The starting design is a 119-residue nanobody (VHH), modelled against a TonB-dependent receptor plug domain-containing protein from a Gemmatimonadales bacterium. Every structure and binding outcome described here is a computational prediction, not a measurement.

Target sequence: MRVRAQLAMLAGLLVLSACAASSQAGGPARDRNRITAAEMEAVNARTAMDAVRRLRSSWLRGVGGARPVVYVDNIRMGGLEVLERMAVEDISELRFMSGPDATTRYGTGHMGGAILVSTKR

Starting nanobody sequence: QVKLQESGGGLVQPGESLTLSCAVSVRISDIPYNGWYRQAPGKQREMVASINGAGTTDYLDSVKGRFTVSRDNTKNTVKLQMNSLKPEDTAIYYCNAQLRRGSGYKNYWGQGTQVTVSS

The two are predicted to dock like this:
Amino acid sequence: MRVRAQLAMLAGLLVLSACAASSQAGGPARDRNRITAAEMEAVNARTAMDAVRRLRSSWLRGVGGARPVVYVDNIRMGGLEVLERMAVEDISELRFMSGPDATTRYGTGHMGGAILVSTKR
Amino acid sequence: QVKLQESGGGLVQPGESLTLSCAVSVRISDIPYNGWYRQAPGKQREMVASINGAGTTDYLDSVKGRFTVSRDNTKNTVKLQMNSLKPEDTAIYYCNAQLRRGSGYKNYWGQGTQVTVSS
């Protein structure tokens, strides 16, 4: 009875530790429409473009020849070339918005979606 | 500290022209990118025109052929020539400079100048 209870407690703790580790391990891939500052640091990305290429290359594909529009702190800055100028150390997160969602939010001209850059304060 | 000061805004009729000017506090030759942005009431600020050190320009599609961005290294100014103005061009116009910081660029902004095209 005591050995079973000890093994159950250890197994219970290991299960809780495994669940916690699983939660910790699942973080980066959990939101495919977001890149965190921690994810960018983990891959030693230098620029936003670097980070997207390494972590979320599908964001760059576009739709029907249309590429994403880039927003920095809610400012429409231009096309993908903007990401080559954005240093990772200045970025808190990157987000992707699909063509339909970007069209709903920003109007026409967003068929390829949008990449939203949030800068650190 | 980079400081930018816009001038040349005002009230105009449709089809008229304005020239915006932006004085910068550092040498223009040391600035990799300059631009003009605009913000209409209730809308996001958007790039209207950009120019780099090589003189390569880029424009918002709705202003191509009407607006021209240029830099004057001697006068240390960035200019936006706006021709054939439309009511849709009504906005606060902001001068921008992008300067190298680390592996990327930092944006510097002027205070803005109002352009109003009567409807």
């Amino acid at each position: 009875m005591r050995v079973r209870a000890q093994l159950a407690m250890l197994a219970g703790l290991l299960v809780l530790s495994a669940c916690a580790a699983s939660s910790q391990a699942g973080g980066p891939a959990r939101d495919r429409n977001r890149i965190t500052a921690a994810e960018m640091e983990a891959v030693n990305a230098r620029t936003a473009m670097d980070a997207v290429r390494r972590l979320r290359s599908s964001w760059l594909r576009g739709v029907g020849g249309a590429r994403p529009v880039v927003y920095v702190d809610n400012i429409r800055m231009g096309g993908l070339e903007v990401l080559e100028r954005m240093a990772v150390e200045d970025i808190s997160e990157l987000r992707f918005m699909s063509g339909p969602d970007a069209t709903t939010r920003y109007g026409t001209g967003h068929m390829g979606g949008a990449i939203l850059v949030s800068t650190k304060r | 500290q980079v400081k930018l000061q816009e001038s040349g805004g005002g009230l105009v009729q449709p089809g008229e022209s304005l020239t915006l000017s932006c004085a910068v506090s550092v040498r223009i030759s040391d600035i990799p990118y300059n631009g003009w942005y605009r913000q209409a009431p209730g809308k996001q600020r958007e790039m209207v025109a950009s120019i780099n050190g090589a003189g390569t320009t880029d424009y918002l599609d709705s202003v191509k052929g009407r607006f021209t961005v240029s830099r004057d290294n001697t006068k240390n100014t960035v200019k936006l020539q706006m021709n054939s103005l439309k009511p849709e061009d009504t906005a606060i116009y902001y001068c921008n400079a992008q300067l190298r910081r680390g592996s990327g660029y930092k944006n510097y902004w002027g205070q803005g100048t109002q352009v109003t095209v009567s409807s």

Numbering runs sequentially along each chain and follows no antibody scheme. The nanobody sits with its framework against a target strand. Its Arg45 and Met47 make backbone hydrogen bonds with target Arg76, its Tyr37, Arg45 and Trp109 pack on target Ile75, and Tyr37 also meets target Met77. Binder Gln44 rests on target Asn74 and Tyr106.

Target Arg85, in a helix, draws in the loops. Tyr33 of CDR1 packs on it, Gln98 of CDR3 hydrogen-bonds to it, and Tyr105 of CDR3 both packs on it and pairs with its backbone. Binder Ser103 hydrogen-bonds to target Glu89 and the backbone of target Arg46. In CDR2, Asp58 lies near the like-charged target Glu81. Each variant is compared with the parent, meaning the best design so far.

The first variant combines G102R and S103G. On this prediction, the pair would make binding much weaker. In the parent, binder Gly102 just brushes target Glu89 while Ser103 supplies hydrogen bonds, and the variant has no reliable pose. An arginine might be expected to suit Glu89, but it also takes away glycine's backbone freedom, and the serine hydroxyl disappears at the same time. The two effects cannot be separated.

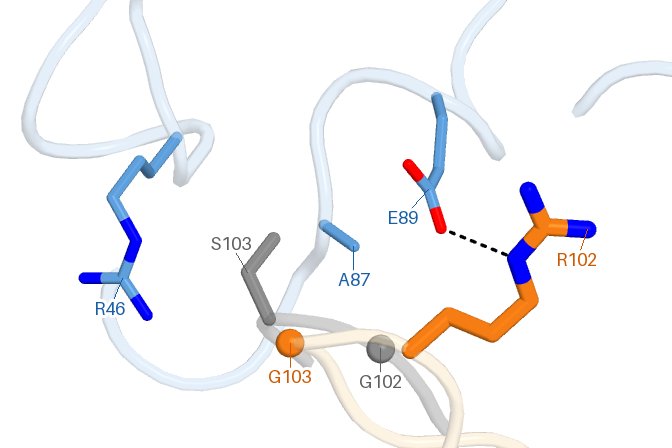
G102R and S103G near target Arg46, Ala87 and Glu89, with old side chains in gray, new ones in orange and target residues in blue. These views use one predicted model apiece and draw its polar contacts as dashes; the text follows the consensus of the predictions, so the two can differ.

It would seem that N107V leaves predicted affinity far lower. Binder Asn107 only grazes target Met77, and with valine the complex cannot be placed with confidence. A hydrophobic group beside methionine looks reasonable, so the contacts do not explain the loss. Asparagine may help shape the base of CDR3.

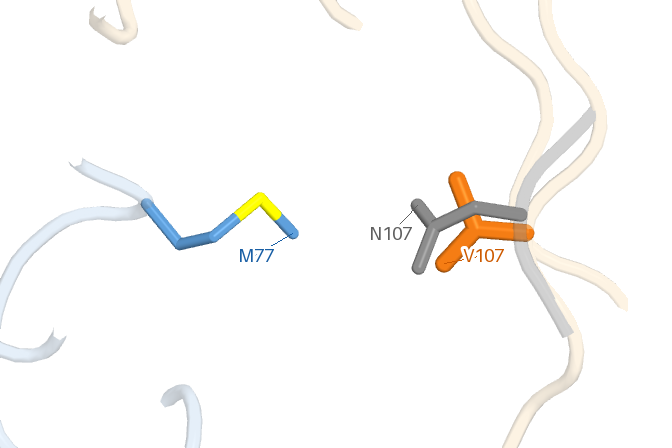
N107V beside target Met77.

Next is S103H, and the predicted verdict is a gain. Binder His103 gives up serine's hydrogen bond to the backbone of target Arg46 and packs against that residue instead, while still hydrogen-bonding to target Glu89. The imidazole ring plausibly suits this spot because it offers a flat face to the arginine and a donor to the carboxylate. This variant becomes the parent.

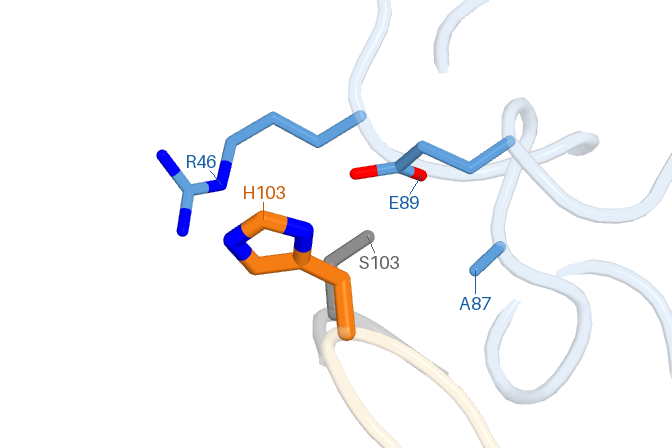
S103H among target Arg46, Ala87 and Glu89.

If Y105N and N107Q are made together, computed binding drops sharply. No dependable pose remains to show what becomes of binder Tyr105's hold on target Arg85 or Asn107's light touch on target Met77. One replacement removes an aromatic ring and the other lengthens an amide side chain, and this variant alone cannot apportion the loss.

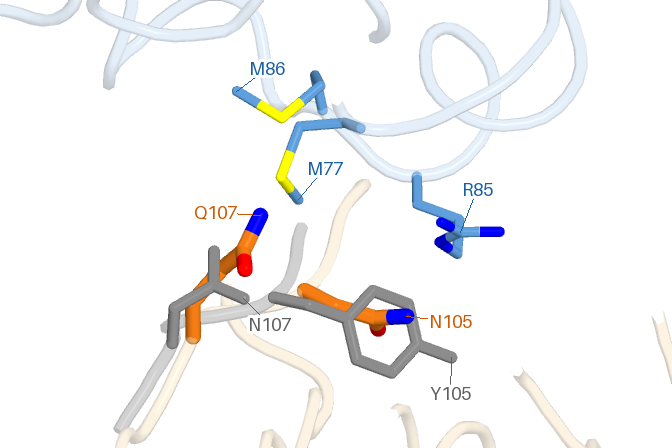
Y105N and N107Q with target Met77, Arg85 and Met86.

In the variant with D58G and G104D, modelled recognition of the target is much poorer. Removing binder Asp58 should relieve repulsion from target Glu81, but any benefit is hidden because the placement becomes uncertain. Binder Gly104 lies lightly against target Arg85 and Ala87, where an aspartate adds both bulk and charge. Either replacement could be responsible.

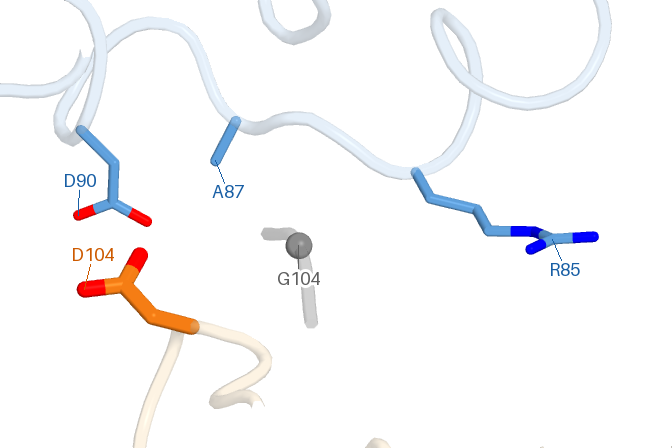
G104D, laid onto the parent's pose, near target Arg85, Ala87 and Asp90.

As far as predicted binding goes, G104K is strongly detrimental. Target Glu89 and Asp90 are nearby and could in principle welcome a lysine, yet the model finds no convincing arrangement. The faint contacts of binder Gly104 with target Arg85 and Ala87 may understate its role: the loop may need a residue without a side chain here.

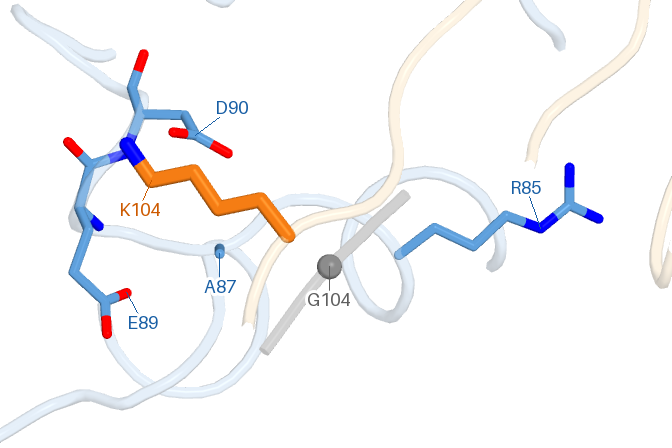
G104K, superimposed on the parent's pose, with target Arg85, Ala87, Glu89 and Asp90.

On this prediction, Q98E would make binding essentially no different. In the current parent, binder Gln98 only skims target Met77 and Arg85, whereas glutamate forms a salt bridge with Arg85. The charges match, but the cost of stripping water from them may cancel the benefit. The parent is kept.

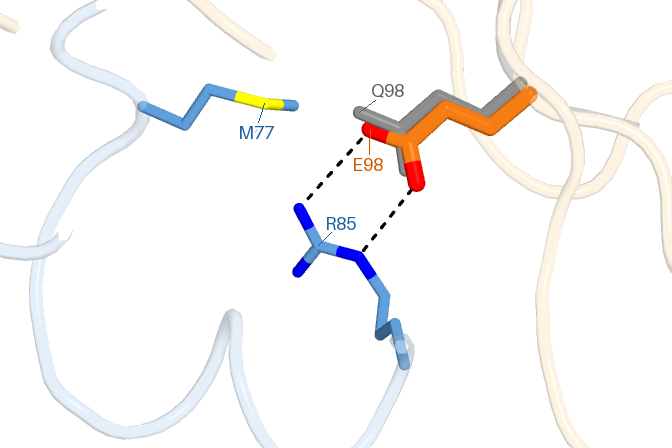
Q98E next to target Met77 and Arg85.

Y105N by itself would seem to leave computed affinity lower. Binder Asn105 keeps the backbone hydrogen bond with target Arg85 but loses the packing that tyrosine provides, which probably accounts for the decline in this parent. The loss is milder than when N107Q accompanies it, suggesting that the replacement at 107 does harm of its own.

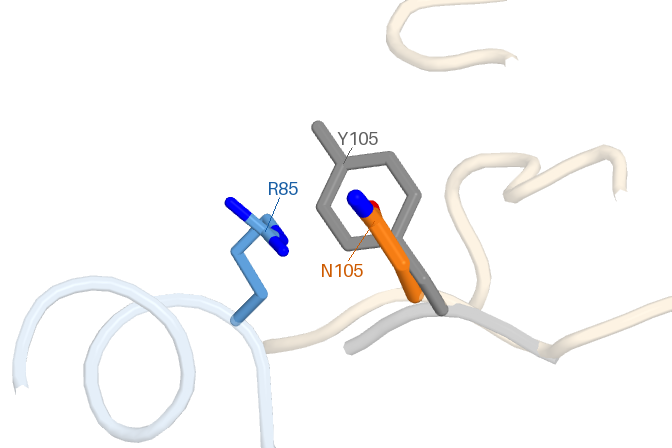
Y105N against target Arg85.

For H103D, the predicted verdict is a large loss. Binder His103 packs on target Arg46 and hydrogen-bonds to Glu89, while the aspartate variant settles into no trustworthy pose. Although aspartate could pair with the arginine, it likely puts a negative charge beside Glu89, where serine and histidine can each donate a hydrogen bond.

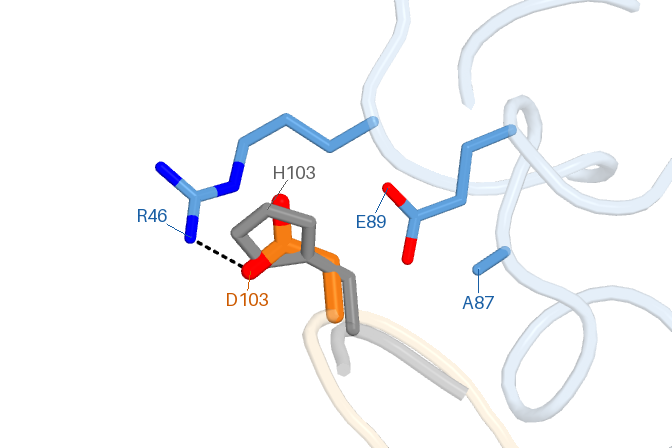
H103D among target Arg46, Ala87 and Glu89.

If Q98D and N107S are introduced together, modelled binding goes down steeply. Binder Gln98 and Asn107 touch the target only lightly, both at Met77 and the former also at Arg85, and shortening them leaves the docking unresolved. Aspartate may not reach Arg85 as glutamate does, or the loop may miss Asn107. Neither idea is isolated here.

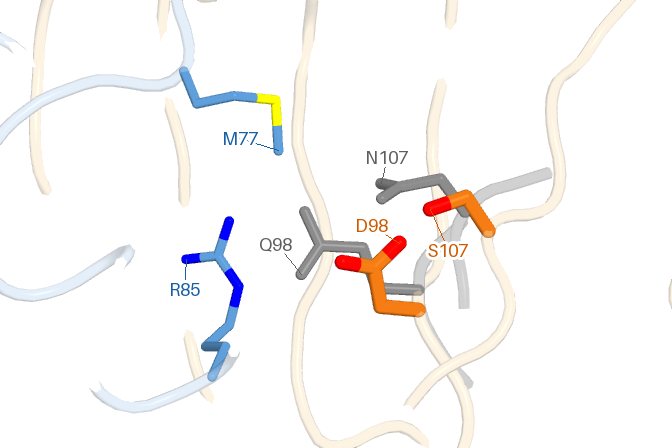
Q98D and N107S near target Met77 and Arg85.

With G104Y, recognition of the target is predicted to be far poorer. An aromatic ring might stack on target Arg85, but no credible complex emerges. The space that binder Gly104 occupies beside target Arg85 and Ala87 may be too tight for it.

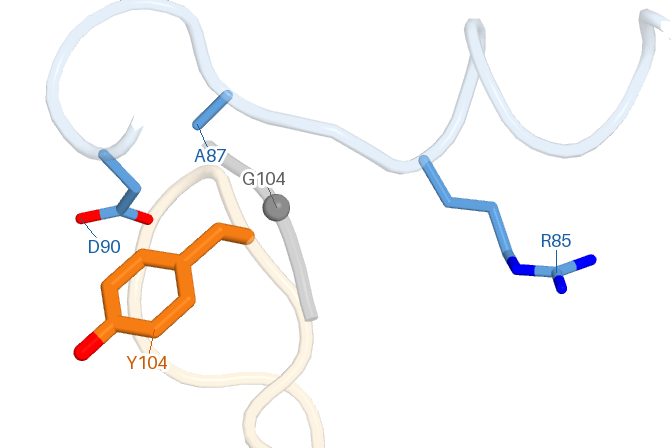
G104Y with target Arg85, Ala87 and Asp90.

For computed binding, G104L is heavily detrimental. Glycine's glancing contacts with target Arg85 and Ala87 again give way to an uncertain pose. Since charged, aromatic and aliphatic side chains all fare badly at binder position 104, the likely cause is limited room or a backbone turn that favors glycine.

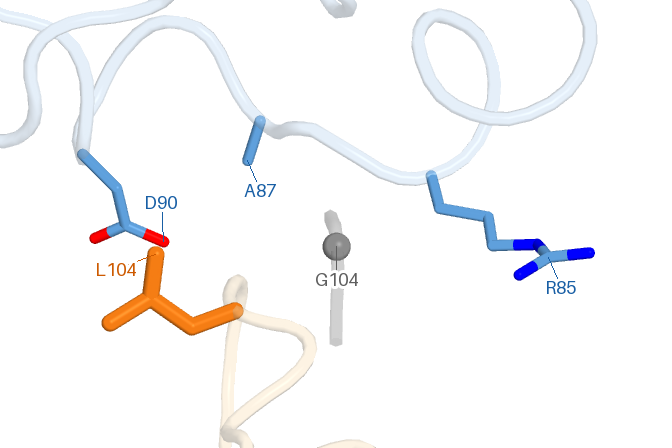
G104L, overlaid on the parent's pose, beside target Arg85, Ala87 and Asp90.

On this prediction, Y33Q with H103S would weaken binding considerably. Binder Gln33 hardly reaches target Arg85, on which tyrosine packs. Ser103 regains its hydrogen bond to the backbone of target Arg46, but histidine's packing and its bond to Glu89 are gone. Binder Gln44 also stops packing on target Asn74. Undoing the earlier gain at 103 probably contributes, so the whole loss cannot be assigned to position 33.

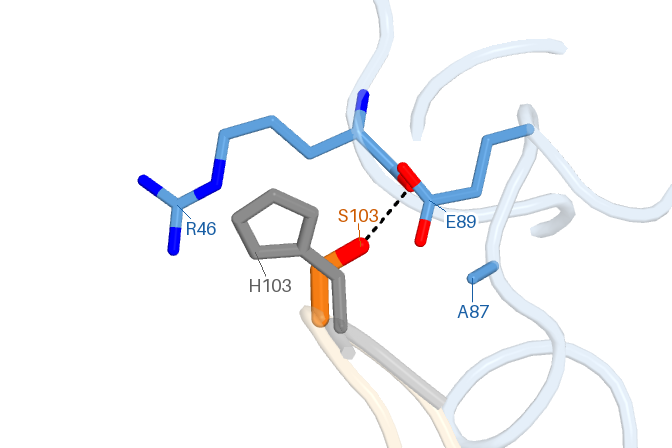
H103S among target Arg46, Ala87 and Glu89.

It would seem that Q98E together with Y105N leaves predicted affinity higher. Binder Glu98 turns a faint contact into a salt bridge with target Arg85, and Asn105 retains the backbone bond to that residue without tyrosine's packing. Elsewhere, binder Arg101 comes to pack on target Asp90, while packing is lost between binder Gln44 and target Asn74 and between binder Glu46 and target Arg76.

Alone, Q98E is neutral and Y105N is unfavorable, so the gain belongs to the combination. Perhaps the smaller residue at 105 lets CDR3 settle differently once glutamate holds Arg85. Both replacements carry forward into the new parent.

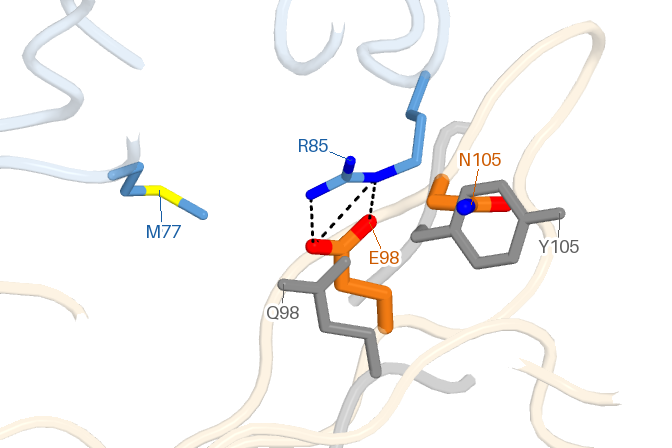
Q98E and Y105N with target Met77 and Arg85.

For H103N with K106R, the predicted verdict is neutral. Binder Asn103 packs on target Arg46, as histidine does in this parent. Arg106 forms a salt bridge with target Asp90 where lysine only packs, but binder Arg101 loses both its packing and its salt bridge there. Binder Glu46 returns to target Arg76. Asp90 appears simply to exchange one arginine partner for another, and the parent stays.

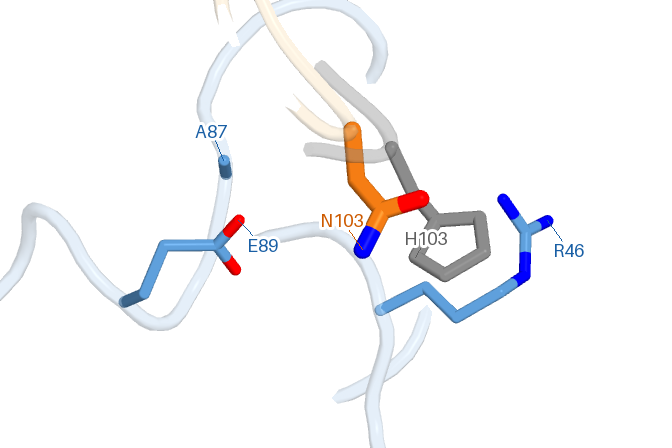
H103N near target Arg46, Ala87 and Glu89.

If N107D is made in this binder, predicted binding falls a long way. Binder Asn107 brushes target Met77 and Met86, and aspartate keeps only the touch on Met77. Binder Glu46 regains its packing on target Arg76, but Arg101 lets go of target Asp90, this time with no new salt bridge to compensate. As with valine, the small local contacts explain little, which points to an effect on the shape of CDR3.

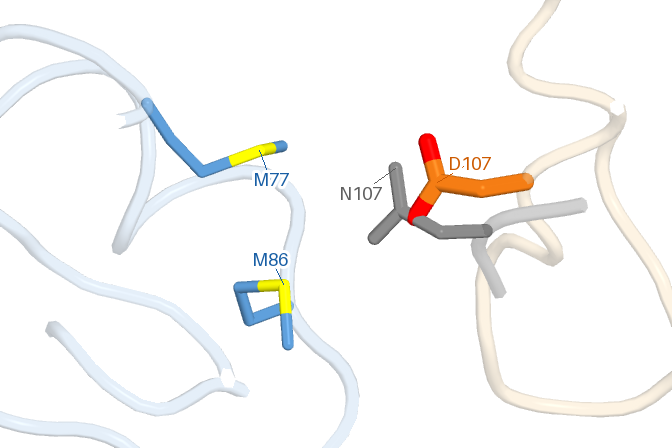
N107D beside target Met77 and Met86.

The best design overall carries Q98E, S103H and Y105N. It is predicted to bind far better than the starting nanobody, with moderate confidence in the modelled interface.

Final nanobody sequence: QVKLQESGGGLVQPGESLTLSCAVSVRISDIPYNGWYRQAPGKQREMVASINGAGTTDYLDSVKGRFTVSRDNTKNTVKLQMNSLKPEDTAIYYCNAELRRGHGNKNYWGQGTQVTVSS

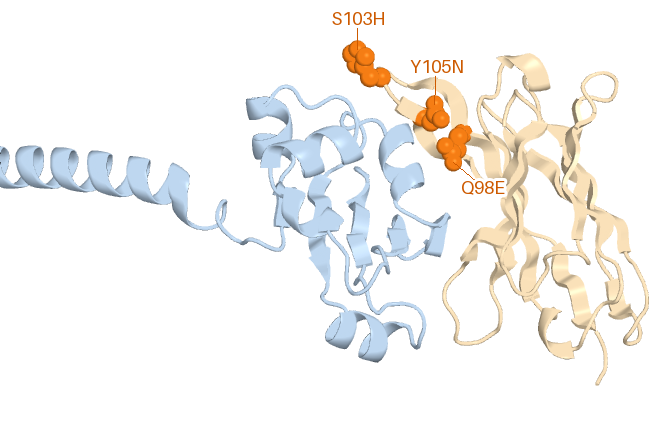
The final complex, with the target in pale blue, the binder in pale orange and the side chains that differ from the start as orange spheres.

The predictions favor a binder that pairs its backbone with target Arg76 through Arg45 and Met47, and covers target Ile75 and Met77 with large, mostly hydrophobic side chains such as Tyr37, Met47 and Trp109. These framework positions are not varied here, so their value is inferred from their contacts. Around target Arg85, the preferred arrangement is an aromatic residue at binder 33, a backbone hydrogen bond from 105, and glutamate at 98 combined with asparagine at 105. Target Arg46 suits a neutral polar residue at binder 103 that can pack on it, with histidine the best supported. Target Asp90 appears to want a positive partner, supplied by binder Arg101 or possibly an arginine at 106.

The predictions disfavor aspartate at binder 103, Y105N without Glu98, and every replacement tried for Gly104 or Asn107. Those two residues scarcely touch the target, yet both seem best left alone.